# Designing a nanobody against ribonuclease VapC

The target is ribonuclease VapC from Bacteroidales, possibly a single domain of it.

Target sequence: MRNKYLLDTNICIELLHGRYHISDKIEEIGIERCVLSEITIAELYYGAYNANLQKHFREINTLERLFEIVPVFNALSLFGKNKAILRRQGLLIDNFDLLIGSTAVAHNCVLVTDNVKHLSRIPDIEIENWISR

Starting nanobody, numbered sequentially along the chain: QVQLVESGGGLVQAGGSLRLSCAASGRTSSIEFMAWFRQAPGKEREFVAAVFDDIFKIYADSVKGRFTISRDNAKNTVFLQMNSLKPEDTAVYYCAAARNKTRISEPSQYDYWGQGTQVTVSS

Modelled complex:
Amino acid sequence: MRNKYLLDTNICIELLHGRYHISDKIEEIGIERCVLSEITIAELYYGAYNANLQKHFREINTLERLFEIVPVFNALSLFGKNKAILRRQGLLIDNFDLLIGSTAVAHNCVLVTDNVKHLSRIPDIEIENWISR
Amino acid sequence: QVQLVESGGGLVQAGGSLRLSCAASGRTSSIEFMAWFRQAPGKEREFVAAVFDDIFKIYADSVKGRFTISRDNAKNTVFLQMNSLKPEDTAVYYCAAARNKTRISEPSQYDYWGQGTQVTVSS
């Protein structure tokens, strides 16, 4: 069984900017082992409409054709559970981050993110940070 | 069936530049990646660069910072801008196209190949 890597929105942005050797890491691992969340696609569309530059829409189309897009629907129960847990602990995180992280857990993916502090609060999450500073 | 035709090769002094072009024709809708490989005399064909659309790009370590791959909006033509050329870059340069997205640096992943164009870098 091969582990899959769910790339968060910031990792996708840095990939598009050609930063941190992310494209080399993807080639090393295999493109077919990298996936995106529907929530990341939503966030990228918000950014594209906010900037109103045609290149951003082309970039989103490219990412959608390059990577498998995994659904959020089967992570919604887990999202609700995780949010209730974190609320009781006083450790709430942004809802989109929680949806992306819960999607990673539900799909048995390693979440790739540079926001380790906040996303590590999610129960059962596995994280890698591909950004070295 | 896809046909690839390279152009732009030639003789250049070390430190110089060349721009290679590769035009794809035929059933190009099946193409995922386009790439450049090169083969020097007595050596195996080696990966130079690959591109998906004009956005996702991979380069061999030996050419990073010196070579730039690009692809036009129609995805039927790929280019290789070669700057700061060295005698070690002397080779026949081949355009290739692949229908899948697995190991893009491996020649065996490419279904279609051009005839090649000679690049010679003199000292």
């Amino acid at each position: 069984m091969r582990n899959k890597y769910l790339l968060d929105t910031n990792i996708c942005i840095e990939l598009l900017h050609g930063r941190y050797h992310i494209s080399d890491k993807i080639e090393e691992i295999g493109i077919e082992r990298c996936v995106l969340s529907e929530i990341t696609i939503a966030e990228l569309y918000y950014g594209a409409y906010n900037a109103n530059l045609q290149k951003h829409f082309r970039e989103i189309n490219t990412l959608e054709r390059l990577f498998e897009i995994v659904p959020v629907f089967n992570a919604l129960s887990l999202f609700g559970k995780n949010k209730a847990i974190l609320r009781r602990q006083g450790l709430l995180i942004d809802n989109f981050d929680l949806l992306i992280g819960s999607t990673a857990v539900a799909h048995n993916c390693v979440l790739v993110t540079d926001n380790v502090k906040h996303l590590s609060r999610i129960p059962d999450i596995e994280i890698e940070n591909w950004i070295s500073r | 069936q896809v046909q690839l035709v390279e152009s732009g090769g030639g003789l250049v002094q070390a430190g110089g530049s060349l721009r290679l072009s590769c035009a794809a024709s035929g059933r190009t809708s099946s193409i995922e990646f386009m790439a450049w490989f090169r083969q020097a005399p007595g050596k195996e064909r080696e990966f130079v660069a690959a591109v998906f659309d004009d956005i996702f790009k991979i380069y061999a370590d030996s050419v990073k910072g010196r070579f730039t791959i690009s692809r036009d909006n129609a995805k039927n033509t790929v280019f290789l801008q070669m700057n700061s050329l060295k005698p070690e870059d002397t080779a026949v340069y081949y355009c290739a196209a692949a229908r899948n997205k697995t190991r893009i640096s491996e020649p065996s992943q490419y279904d279609y190949w051009g005839q090649g164009t000679q690049v010679t870098v003199s000292s």

All structures and binding outcomes here come from prediction, not measurement.

## Trial 1

In the Ile58Leu variant, predicted binding is stronger than in the starting design. The CDR2 isoleucine rests against target Ser23 alone, whereas leucine also reaches Asp24 and Glu27 on the same helix. Branching one carbon farther from the backbone probably lets it cover more of their aliphatic portions. This variant becomes the parent, the design on which further changes are made.

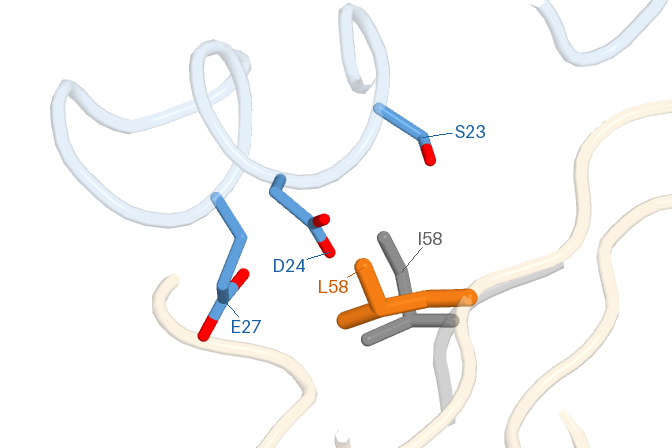
Ile58Leu is shown with the old side chain in gray, the new one in orange, and target Ser23, Asp24 and Glu27 in blue. Throughout, dashed lines are the polar contacts of just the one model drawn; the description keeps to bonds found in a majority of the models.

## Trial 2

The Lys57Tyr, Ile104Leu and Ser105Asn mutant has greatly diminished predicted binding. In the parent, the backbone of CDR2 Lys57 hydrogen-bonds to target Ser23, while CDR3 holds target Glu27 through the backbones of Ile104 and Ser105 and the serine hydroxyl. The variant cannot be placed reliably on the target. Bulkier side chains may upset these bonds, but no single change can be blamed. The parent stays.

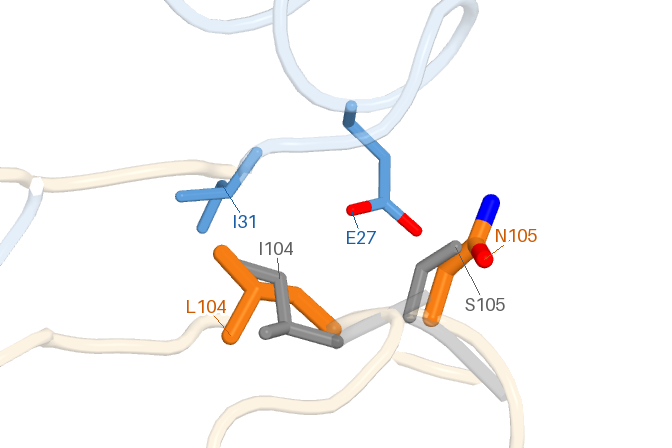
Ser105Asn and Ile104Leu are overlaid on the parent's pose beside target Glu27 and Ile31.

## Trial 3

In the model, combining Phe52Tyr, Tyr59Asp and Arg103Ile appears to compromise binding severely. Tyr52 in CDR2 keeps the contacts with target Thr62, Arg65 and Leu66 and adds a hydrogen bond to Arg65. However, binder Asp59 brings a negative charge near target Asp24, and Ile103 cannot make the arginine's hydrogen bonds to the target backbone at residues 27 to 29. Repulsion and lost bonds plausibly outweigh the gain, and none of the changes is kept.

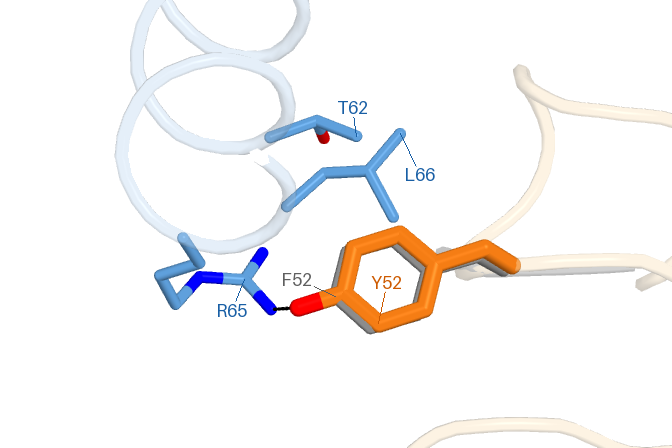
Phe52Tyr is shown with target Thr62, Arg65 and Leu66.

## Trial 4

With Phe56Tyr and Thr102Asn, the nanobody is predicted to bind more strongly than the parent. Tyr56 in CDR2 retains the ring's seat among target Leu15, Ser23, Ile26 and Leu66. In CDR3, where threonine only grazed target Glu32, Asn102 lies against it and hydrogen-bonds to both its side chain and its backbone. These bonds may contribute, although the two changes are not tested separately. Both join Leu58 in the new parent.

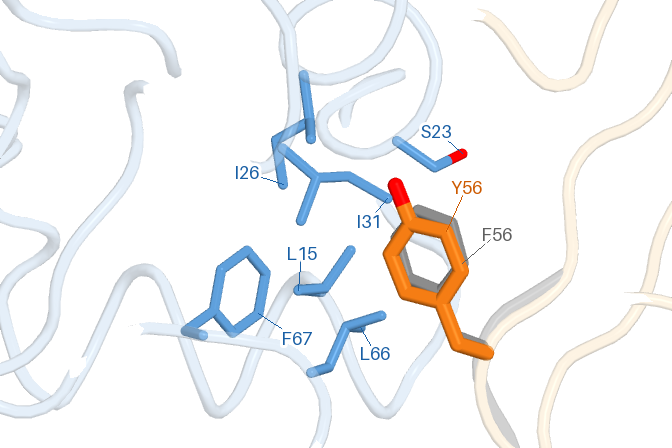
Phe56Tyr is shown among target Leu15, Ser23, Ile26, Ile31, Leu66 and Phe67.

## Trial 5

For the Ile55Trp, Leu58Ile and Asn102Gln mutant, computed binding is sharply diminished. At CDR2 position 55, tryptophan keeps target Glu59 and Thr62 but trades Arg58 for Leu16 and Leu63. Binder Ile58 gives up target Asp24, reversing the favorable change of trial 1, and Gln102 loses the hydrogen bonds to target Glu32. The new hydrophobic contacts apparently do not compensate, so the parent is retained.

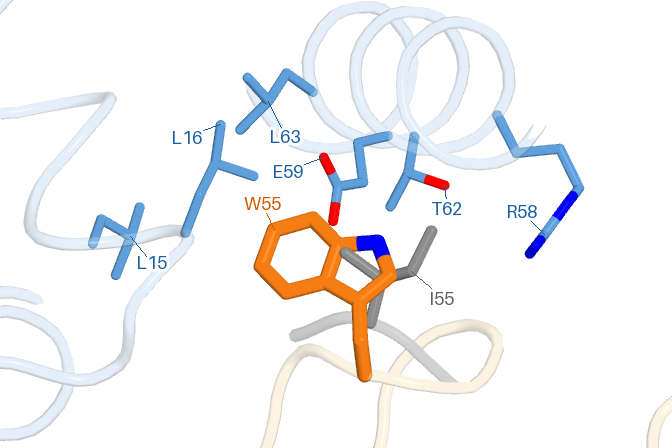
Ile55Trp is shown with target Leu16, Arg58, Glu59, Thr62 and Leu63.

## Trial 6

By prediction, Phe52Gln with Lys101Val appears to weaken binding greatly. The parent's Phe52 lies against target Thr62, Arg65 and Leu66, while CDR3 Lys101 touches target Leu66 and hydrogen-bonds to the Arg65 backbone. Valine cannot make that bond, and glutamine brings a polar group to a partly nonpolar patch. Either could matter, but the variant yields no dependable complex to inspect. Both changes are dropped.

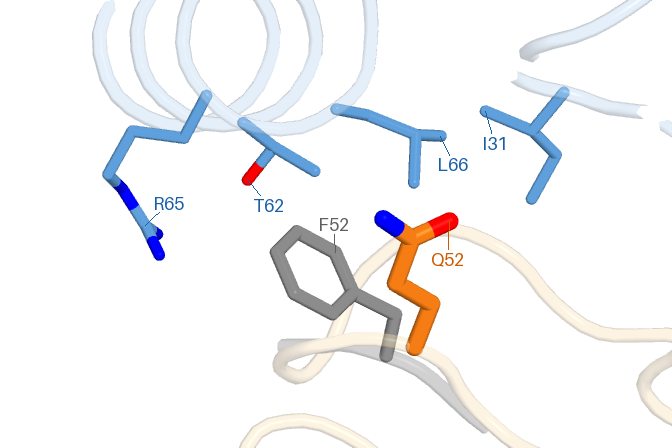
Phe52Gln is overlaid on the parent's pose near target Ile31, Thr62, Arg65 and Leu66.

## Trial 7

In the Ile55Leu variant, modelled binding is weaker than in the parent. Leucine still meets target Glu59 and Thr62 but no longer touches Arg58. Because the two side chains are alike in size and hydrophobicity, the difference probably lies in how their shapes fit this helix. Ile55 stays.

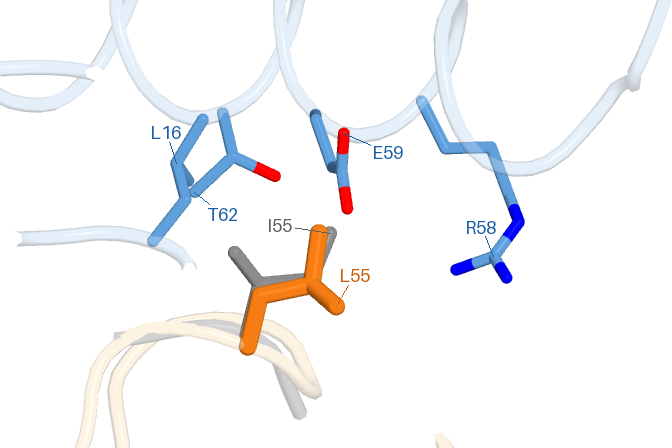
Ile55Leu is shown with target Leu16, Arg58, Glu59 and Thr62.

## Trial 8

In the Ile55Val mutant, predicted binding is essentially preserved. Like leucine, valine keeps target Glu59 and Thr62 and loses Arg58, so that loss alone cannot explain trial 7. Valine and isoleucine both branch at the beta carbon, which may be the shape this position prefers. With no clear gain, the parent is unchanged.

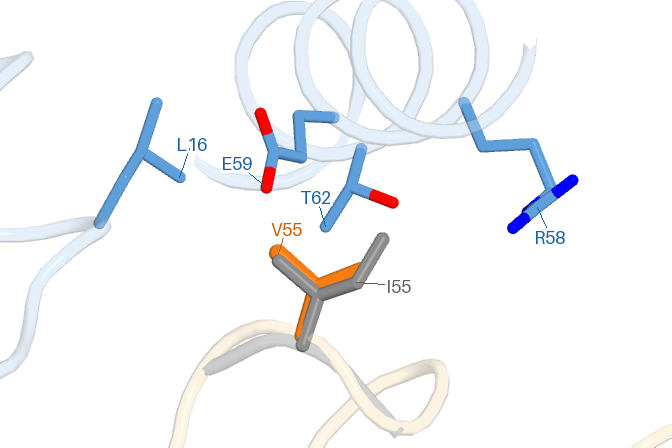
Ile55Val is shown with target Leu16, Arg58, Glu59 and Thr62.

## Trial 9

In the model, Asn102Ser appears to be neutral. Serine keeps a hydrogen bond to the side chain of target Glu32 but gives up the backbone bond and the packing. Those extra asparagine contacts therefore seem dispensable. The parent keeps Asn102.

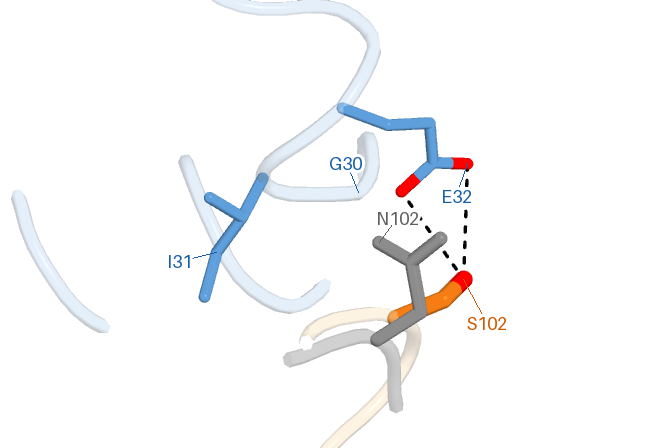
Asn102Ser is shown with target Gly30, Ile31 and Glu32.

## Trial 10

With Ile55Leu, Tyr56Arg and Ser105Ala, binding is predicted to be far weaker than in the parent. No trustworthy arrangement of the complex emerges, so only the old contacts offer clues. Arginine would put a charge among target Leu15, Ile26 and Leu66, alanine lacks the hydroxyl that bonds to target Glu27, and Ile55Leu is already unfavorable alone. The set is discarded.

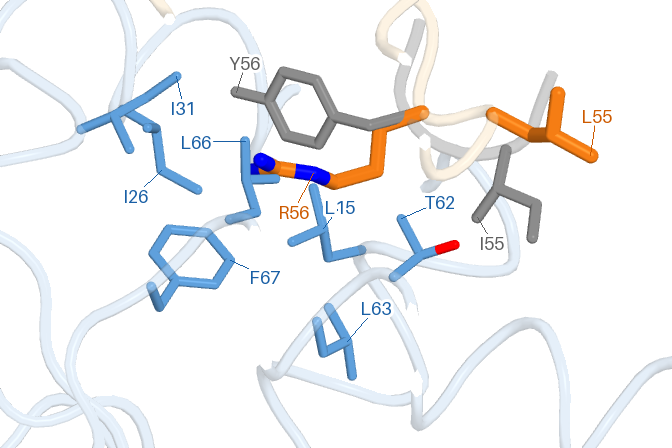
Tyr56Arg and Ile55Leu are overlaid on the parent's pose near target Leu15, Ile26, Thr62, Leu66 and Phe67.

## Trial 11

The Phe52Ala mutant has its computed binding roughly preserved. Without the ring, position 52 only brushes target Thr62, Arg65 and Leu66. Meanwhile the binder's own Glu32, in CDR1, forms a salt bridge with target Arg65, and binder Tyr56 exchanges target Ser23 for Phe67. These adjustments may offset the lost packing. The change is not adopted here.

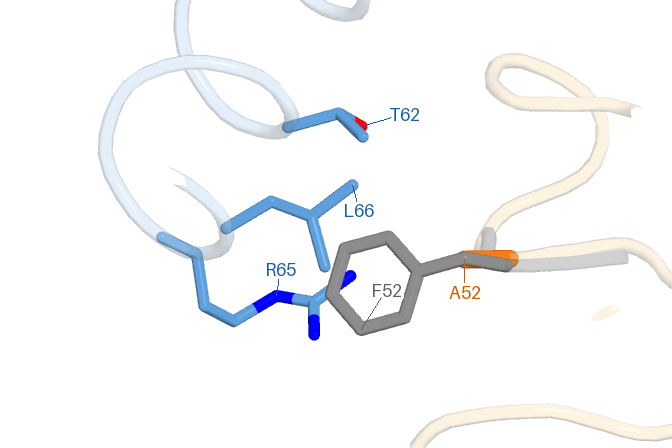
Phe52Ala is shown with target Thr62, Arg65 and Leu66.

## Trial 12

By prediction, Ile55Leu, Leu58Ala and Arg103Gln together appear to compromise binding badly. Leu55 again loses target Arg58, and the short Ala58 keeps target Glu27 but no longer reaches Ser23 or Asp24. Binder position 103, only marginally in touch with Glu27 in this parent, now has no lasting contact. Thinner packing on both target helices is a likely cause, and the parent stands.

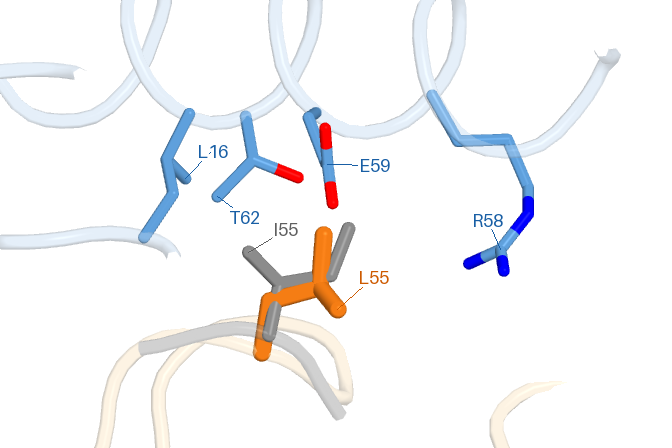
Ile55Leu is shown beside target Leu16, Arg58, Glu59 and Thr62.

## Trial 13

In the Tyr59Ala and Asn102Ser variant, expected binding is about as strong as in the parent. Binder position 59 only skims target Asp24 with either side chain, and Ser102 again hydrogen-bonds to target Glu32. The tyrosine ring thus seems unnecessary, suggesting that any harm from Asp59 in trial 3 comes from its charge. Neither change is carried forward.

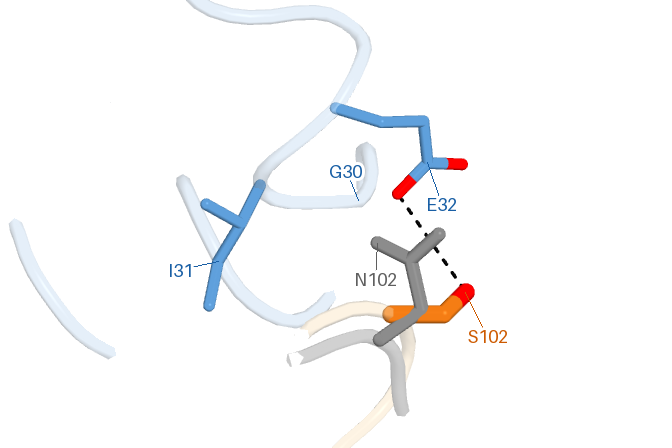
Asn102Ser is shown beside target Gly30, Ile31 and Glu32.

## Trial 14

The Phe52Ala, Ile55Val and Ala98Thr mutant has enhanced predicted binding. Of the ring's target contacts, Ala52 keeps only Leu66, while Val55 keeps Glu59 and Thr62 and loses Arg58. Binder Glu32 now lies against target Arg65 and Leu66 and forms the Arg65 salt bridge, perhaps using room the ring has vacated.

Thr98 in CDR3, like the alanine before it, makes no consistent target contact. Since the other two changes are each neutral alone, the contacts do not settle where the gain comes from. All three pass into the new parent.

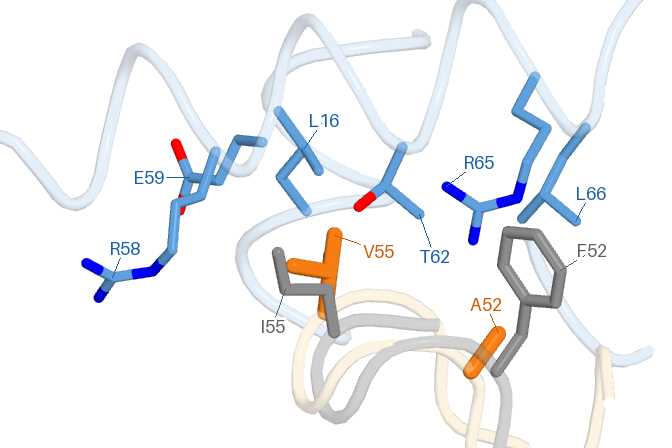
Ile55Val and Phe52Ala are shown with target Leu16, Arg58, Glu59, Thr62, Arg65 and Leu66.

## Trial 15

In the model, Ser105Pro appears to compromise binding. Serine hydrogen-bonds to target Glu27 through both its backbone and its hydroxyl. Proline still touches Glu27 but has neither an amide hydrogen nor a hydroxyl to donate. A new backbone bond from binder Arg103 to Glu27 apparently falls short of replacing them, and binder Leu58 also loses target Asp24. Ser105 is retained.

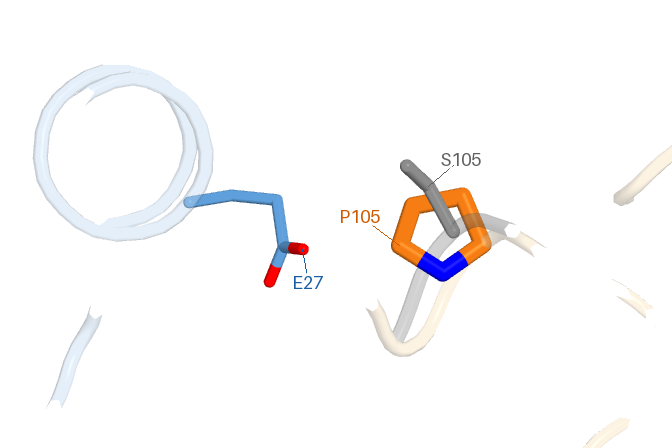
Ser105Pro is shown with target Glu27.

## The resulting design

The best design is that of trial 14, carrying Phe52Ala, Ile55Val, Phe56Tyr, Ile58Leu, Ala98Thr and Thr102Asn. It is predicted to bind far better than the starting nanobody, and its interface is modelled with confidence.

Final sequence: QVQLVESGGGLVQAGGSLRLSCAASGRTSSIEFMAWFRQAPGKEREFVAAVADDVYKLYADSVKGRFTISRDNAKNTVFLQMNSLKPEDTAVYYCAATRNKNRISEPSQYDYWGQGTQVTVSS

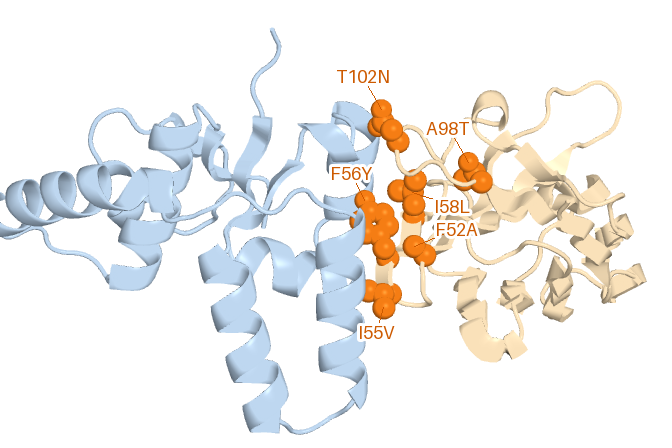
The final complex is shown with the target in pale blue, the binder in pale orange, and side chains that differ from the start as orange spheres.

## What this target wants from a binder

The predictions favor a CDR2 that fits closely against the target's helices. At its center is an aromatic residue at position 56, here a tyrosine among target Leu15, Ile26, Ile31, Leu66 and Phe67. Beside it, position 55 does best with a beta-branched valine or isoleucine, and position 58 with a leucine spanning target Ser23, Asp24 and Glu27. Position 52 can be as small as alanine, with binder Glu32 then pairing with target Arg65.

Polar contacts surround this core. Binder Asp53 engages target Thr62 and Arg65, framework Lys64 pairs with target Asp24, and binder Lys101 bonds to the target backbone at Arg65 and Leu66, although none of these is varied alone. The models favor serine at binder position 105, where its hydroxyl and the loop backbone hold target Glu27. A small polar residue, asparagine or serine, suits position 102; in the final model, Asn102 bonds to the backbone of target Ile31 instead of Glu32.

The predictions argue directly against leucine at binder position 55 and proline at 105. Less certainly, because the evidence comes from combined changes, they disfavor arginine at 56, an acid at 59, tryptophan at 55, alanine at 58 and the loss of Lys101.